The target is a pyruvate/ketoisovalerate oxidoreductase from Hippea, or possibly one domain of it. The site is a strand that offers backbone hydrogen bonds, together with a neighbouring helix and loops. The binder is a 91-residue minibinder. All structures and binding outcomes here are computed, and none has been tested experimentally.

Target sequence: MKIVILGVGGMGAISLSKTIASMAISKGLSVKSSEIHGMAKKGGLVEIQMKVGEGLNGVVLQGEADFVIVLDERYREYGFAFLKKEGRLLMAEANVREQIAKEFGDVKFVSSYILGLFVKLGDVFIKDDALEVLRNFKDADKNLMAFGRGLK

Starting design: PDYVITLQDYTPGQTITLTVYLDENDDGSWSYEAEVEVDSDDDDIDEDDVAERIRRMAQNVLGRFAAQRGASVTVDVEFEGGEFVVTLTFQ

The binder's first strand pairs with the target: binder Asp2, Val4, Thr6 and Gln8 make backbone hydrogen bonds to target Met39, His37, Glu35 and Ser33, respectively. The binder's first helix lies alongside. Each mutant is made from, and compared with, the working design, meaning the best one so far.

## Mutant 1: p.Phe79Tyr

Status of p.Phe79Tyr: predicted affinity is about that of the working design. Binder position 79, on the fourth strand, has no steady target contact with either residue, so the added hydroxyl presumably has nothing to engage. The change is not kept.

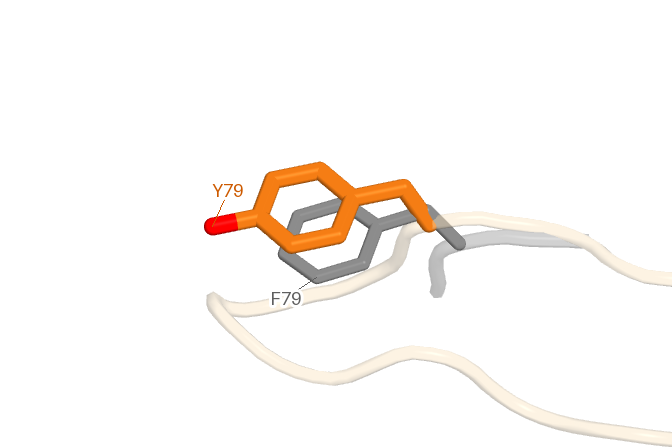
Close-up of p.Phe79Tyr, with the old side chain gray and the new one orange; target residues, blue in these close-ups, are too distant to appear here. Throughout, dashed lines are the polar contacts of just the one model drawn; the description keeps to bonds found in a majority of the models.

## Mutant 2: p.Leu7Lys and p.Gln68Ser

Judged against the working design, the modelled hold of the p.Leu7Lys, p.Gln68Ser mutant is far looser. Binder Leu7, on the pairing strand, rests against target Ser34, while binder Gln68, on the helix, has no steady contact. The mutant cannot be placed reliably on the target. A charge in place of leucine is the likelier cause, but neither change is isolated, and both are dropped.

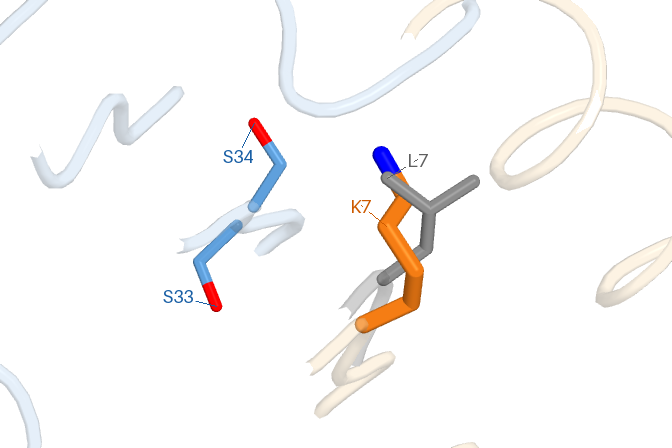
p.Leu7Lys beside target Ser33 and Ser34.

## Mutant 3: p.Met57Glu

Predicted binding, given p.Met57Glu, stays roughly level. Met57, on the binder's helix, lies against target Ser34, Ile36 and Val59. Glutamate gives up that packing for a hydrogen bond to Ser34, which may offset the loss. Methionine stays.

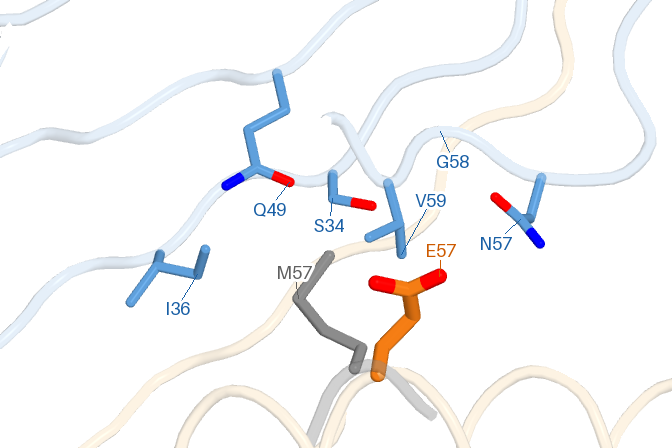
p.Met57Glu among target Ser34, Ile36, Gln49 and Val59.

## Mutant 4: p.Ile5Lys and p.Arg56Lys

With p.Ile5Lys and p.Arg56Lys in place, the binder is predicted to underperform the working design. Lys5 on the binder's strand still meets target Ile36, as Ile5 does, while helix position 56 loses a faint contact with target Asn57. The pose shifts: binder Tyr3, Thr6 and Tyr10 gain contacts, but binder Met57 leaves target Ile36. Lysine may suit that nonpolar neighbour less well than isoleucine, though the two changes cannot be separated. Neither is kept.

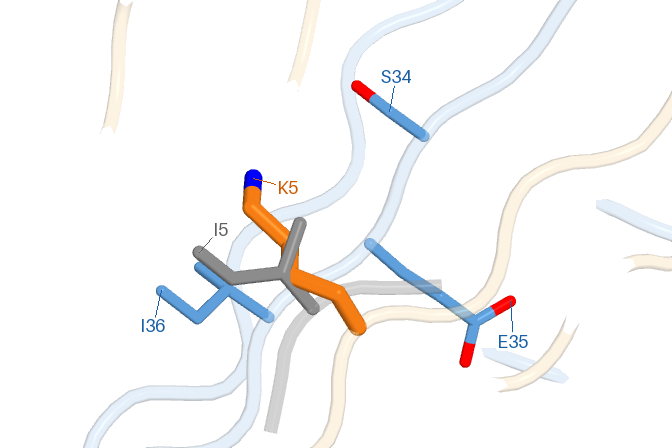
p.Ile5Lys beside target Ser34, Glu35 and Ile36.

## Mutant 5: p.Leu7Val

The computed affinity of p.Leu7Val, set against the working design, comes out about even. Binder Leu7 packs against target Ser34, whereas the shorter valine only grazes Ser33 and Ser34. Valine is nonpolar and well suited to strands, which may be enough here. Leucine stays.

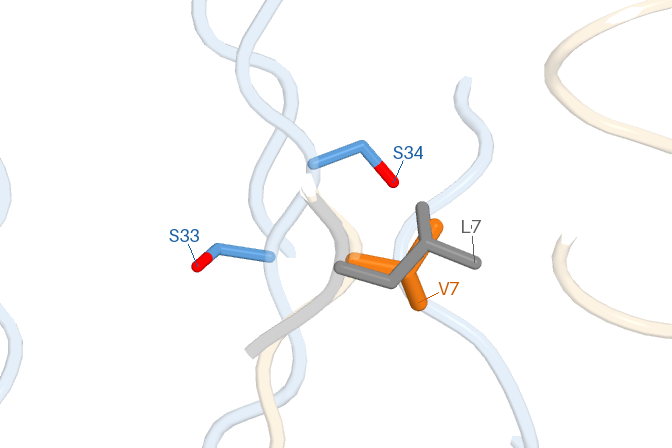
p.Leu7Val beside target Ser33 and Ser34.

## Mutant 6: p.Leu7Lys and p.Asn60Arg

Status of p.Leu7Lys with p.Asn60Arg: predicted affinity is diminished. In the working design, binder Leu7 meets target Ser34, and Asn60 on the binder's helix brushes target Gln49, Val59 and Leu61. No dependable pose emerges for the mutant, and it is set aside. Both mutants with Lys7 lose ground while Val7 does not, which suggests that charge is unwelcome there, although lysine is never tried alone.

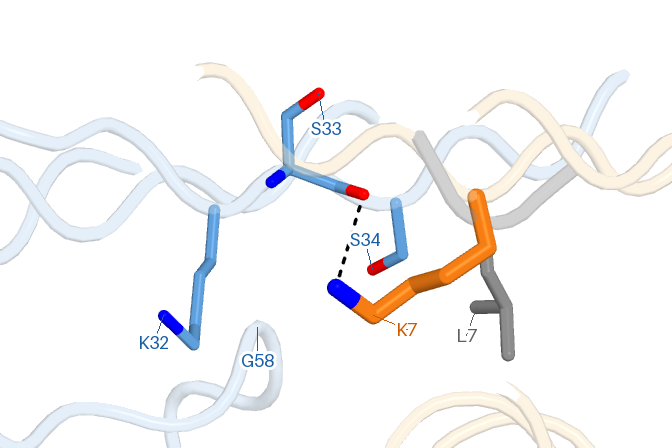
p.Leu7Lys near target Lys32, Ser33, Ser34 and Gly58.

## Mutant 7: p.Met57Leu

Judged against the working design, the modelled hold of p.Met57Leu is neither firmer nor looser. Of the methionine's partners, target Ser34, Ile36 and Val59, leucine keeps only Ile36. Binder Tyr10 gains a backbone hydrogen bond to target Val31. In this background, the exact packing at binder position 57 seems to matter little. The change is not kept.

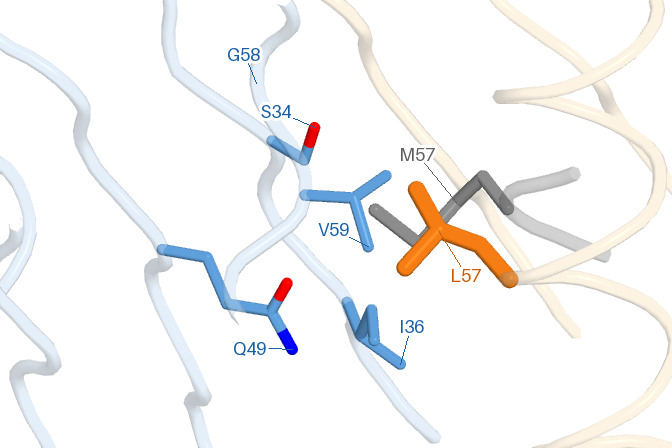
p.Met57Leu among target Ser34, Ile36, Gln49 and Val59.

## Mutant 8: p.Met57Leu and p.Asn60Gly

Predicted binding, given p.Met57Leu and p.Asn60Gly, stays about level. This time binder Leu57 reaches target Ser34, Ile36 and Val59, just as methionine does. Glycine removes the light contacts of binder Asn60, which apparently contribute little. The working design stands.

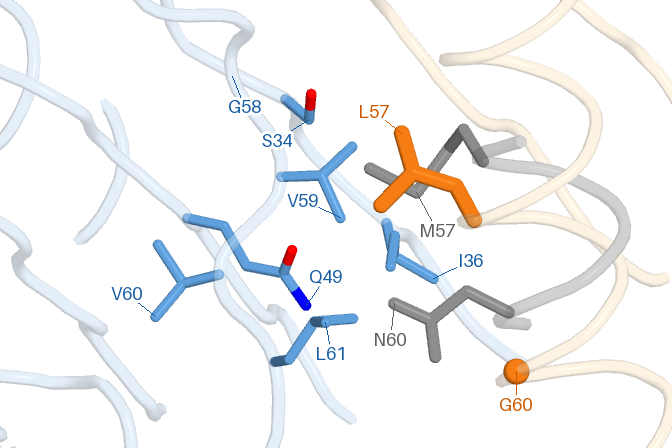
p.Met57Leu and p.Asn60Gly near target Ser34, Ile36, Gln49, Val59 and Leu61.

## Mutant 9: p.Arg64Phe

With p.Arg64Phe in place, the binder roughly matches the working design in predicted binding. Arg64, on the binder's helix, forms a salt bridge with target Glu47 and a hydrogen bond to target Tyr78; phenylalanine merely skims Tyr78. Elsewhere, binder Asp2 and Tyr3 reach target Lys42, and binder Tyr10 bonds to the backbone of target Val31. These gains may compensate, or the salt bridge may be worth little. Arginine stays.

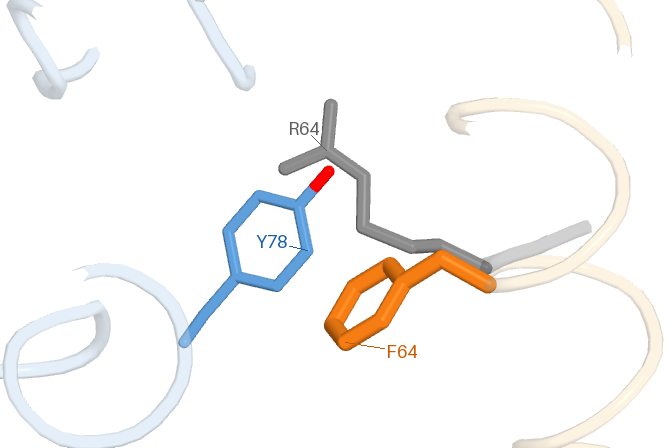
p.Arg64Phe beside target Tyr78, with the old binder laid onto the new pose.

## Mutant 10: p.Arg64His

The computed affinity of p.Arg64His comes out about even with the working design. Histidine also loses the bonds to target Glu47 and Tyr78, and just brushes target Tyr75, while binder Arg56 gains contact with target Val59. With both replacements tolerated, the salt bridge looks dispensable. The change is not kept.

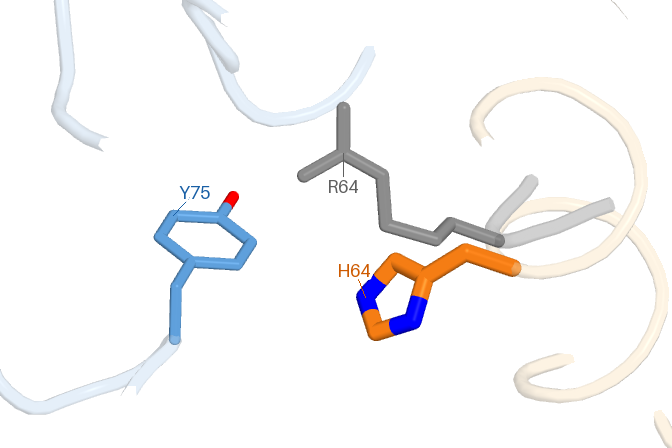
p.Arg64His beside target Tyr75, with the old binder laid onto the new pose.

## Mutant 11: p.Val61Ala and p.Arg69Lys

Status of p.Val61Ala with p.Arg69Lys: predicted affinity is greatly improved. Both positions are on the binder's helix. Ala61 touches target Ile36, as valine does, and position 69 has no steady contact before or after. The new contacts are on the strand, where binder Asp2 and Tyr3 meet target Lys42 and binder Thr6 meets target Glu35.

A smaller residue at 61 may let the binder settle better, but neither change is tested alone. Similar contacts also appear in mutants that do not improve, so they do not fully explain the gain. This mutant becomes the working design.

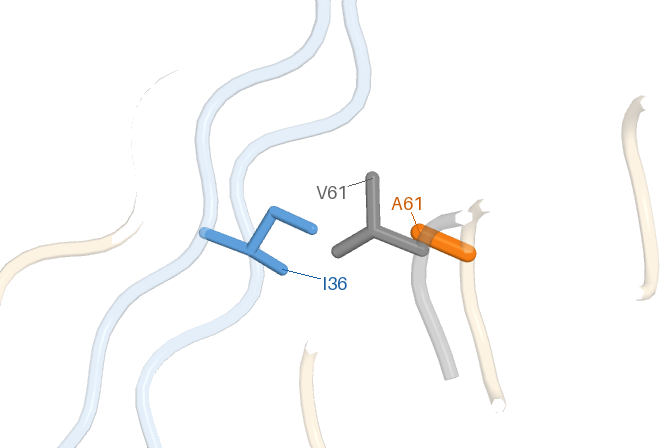
p.Val61Ala beside target Ile36, with the old binder laid onto the new pose.

## Mutant 12: p.Tyr10Asn and p.Arg53Ile

Judged against the working design, the modelled hold of the p.Tyr10Asn, p.Arg53Ile mutant is looser. Tyr10, on the binder's strand, covers target Ala21, Ile25 and Val31 and bonds to the Val31 backbone. Arg53, on the binder's helix, lies near the like charge of target Lys32, but hydrogen-bonds to target Ser34 and the Ser33 backbone and packs against Gly58 and Val59.

The mutant adopts a different pose, with Asn10 making a backbone bond to target Ser33 and Ile53 making no steady contact. Losing either the aromatic cover or the arginine's bonds could be responsible. Both changes are dropped.

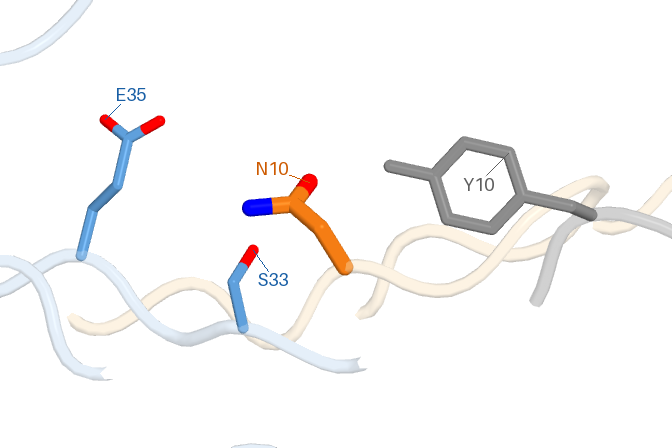
p.Tyr10Asn near target Ser33 and Glu35, with the old binder laid onto the new pose.

## Mutant 13: p.Tyr3Met and p.Asp9Phe

Predicted binding, given p.Tyr3Met and p.Asp9Phe, drops sharply. Near opposite ends of the binder's strand, Tyr3 lies against target Ile36, Gly38 and Lys42, and Asp9 against target Lys32. The mutant has no reliable pose. It loses both a broad ring and a negative charge beside a lysine, and either could matter. Neither change is kept.

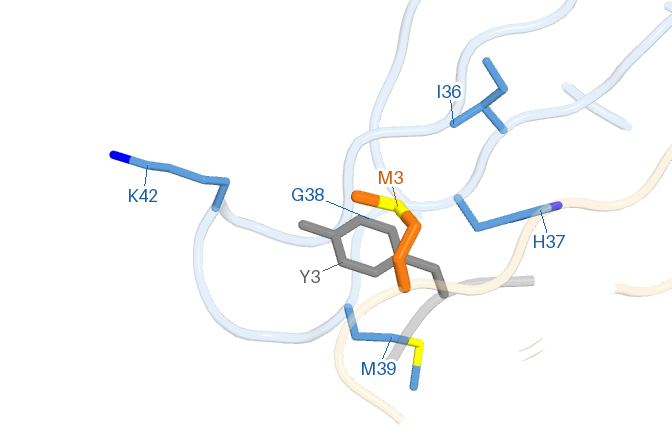
p.Tyr3Met near target Ile36, His37, Gly38, Met39 and Lys42.

## Mutant 14: p.Asp9Met

With p.Asp9Met in place, the binder is predicted to fall far short of the working design. Replacing binder Asp9, which rests against target Lys32, is enough to leave the pose uncertain. The likely reason is that aspartate complements the lysine's positive charge and methionine cannot. The same loss could account for the previous mutant, leaving the effect of p.Tyr3Met unknown. Aspartate stays.

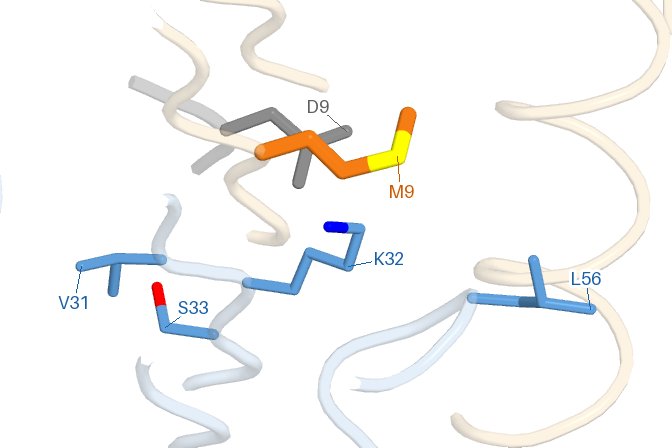
p.Asp9Met near target Val31, Lys32, Ser33 and Leu56.

## Mutant 15: p.Asn60Glu

The computed affinity of p.Asn60Glu, set against the working design, comes out ahead. Binder Asn60 now only grazes target Glu47, Gln49 and Tyr78, whereas glutamate packs against target Asn57 and Val59. No salt bridge appears, so the benefit may come from the longer side chain reaching this loop. The change joins the working design.

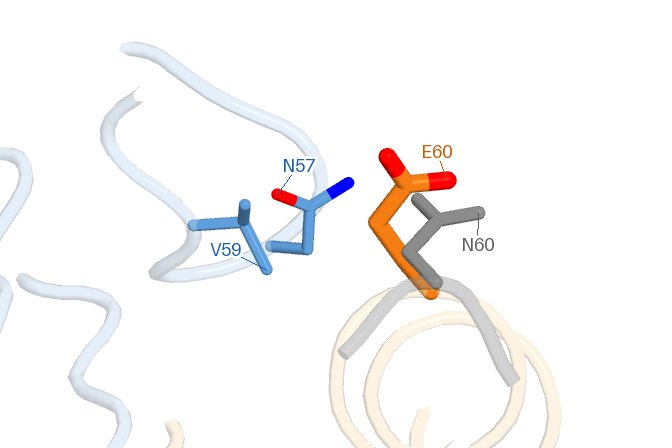
p.Asn60Glu beside target Asn57 and Val59, with the old binder laid onto the new pose.

## Mutant 16: p.Met57Leu

Status of p.Met57Leu in this background: predicted affinity is diminished. Binder Met57 now lies against target Asn57, while leucine meets target Ser34, Ile36 and Val59, and the pose shifts. Binder Arg53 gains contact with target Asn57 and Val59 but comes near the like-charged Lys32. Binder Asp2 and Tyr3 lose target Lys42, and binder Thr6 loses its packing on target Glu35.

Leucine, harmless earlier, seems to favor a fit that costs the strand contacts gained since then. Methionine stays.

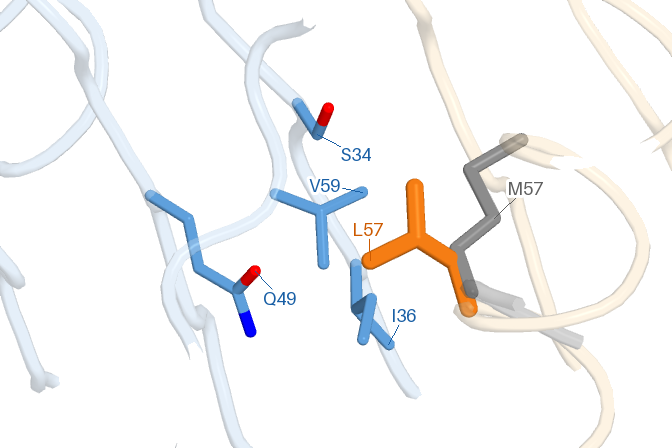
p.Met57Leu among target Ser34, Ile36, Gln49 and Val59, with the old binder laid onto the new pose.

## Mutant 17: p.Gln8His

Judged against the working design, the modelled hold of p.Gln8His is firmer. Binder His8 keeps the glutamine's backbone bond to target Ser33 and adds a hydrogen bond to target Glu35. Binder Arg56 also gains contact with target Leu56. The histidine ring can donate a hydrogen bond to a carboxylate, which plausibly reinforces the strand pairing. The change is kept.

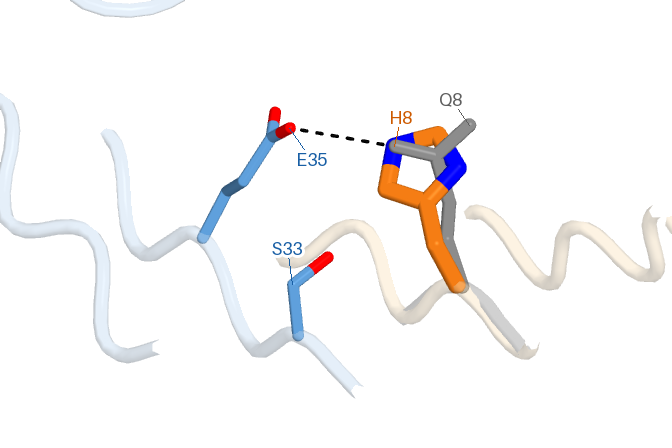
p.Gln8His beside target Ser33 and Glu35.

## The resulting design

The best design overall carries p.Gln8His, p.Asn60Glu, p.Val61Ala and p.Arg69Lys. It is predicted to bind far better than the starting design, with a confidently modelled interface.

Final sequence: PDYVITLHDYTPGQTITLTVYLDENDDGSWSYEAEVEVDSDDDDIDEDDVAERIRRMAQEALGRFAAQKGASVTVDVEFEGGEFVVTLTFQ

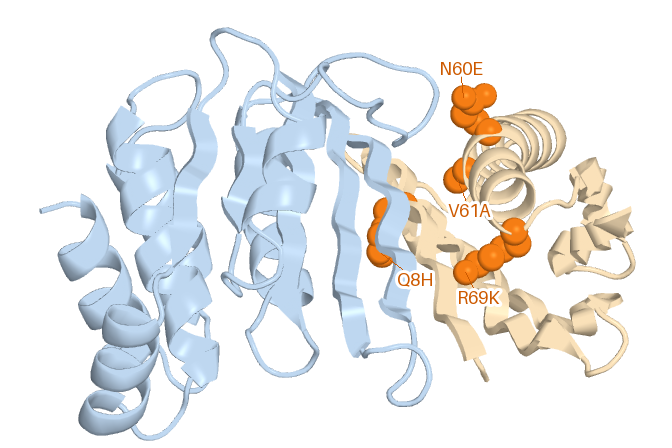
The whole final complex, with the target pale blue, the binder pale orange and side chains that differ from the start as orange spheres.

The predictions favor a binder whose strand, from position 2 to 10, pairs with the target backbone from Met39 to Val31. The clearest side-chain preference is aspartate at binder position 9, which forms a salt bridge with target Lys32 in the final model. Histidine at 8 is favored opposite target Glu35. With less certainty, the models support nonpolar residues at 5 and 7, facing target Ile36 and Ser34, and tyrosine at 10 over target Ala21, Ile25 and Val31. Tyrosine at 3 rests on target Gly38 and Lys42, though its necessity is unproven.

On the binder's helix, the predictions favor glutamate at 60 against target Asn57 and Val59, methionine at 57 once the helix changes are in place, and alanine at 61 together with lysine at 69. Position 64 tolerates losing its salt bridge in the starting background.

The predictions argue most clearly against a nonpolar residue at binder position 9 and, on evidence from paired changes only, against lysine at 5 or 7 and the joint loss of Tyr10 and Arg53. They also discourage leucine at 57 in the improved background, where it shifts the pose and weakens the strand's contacts with the target.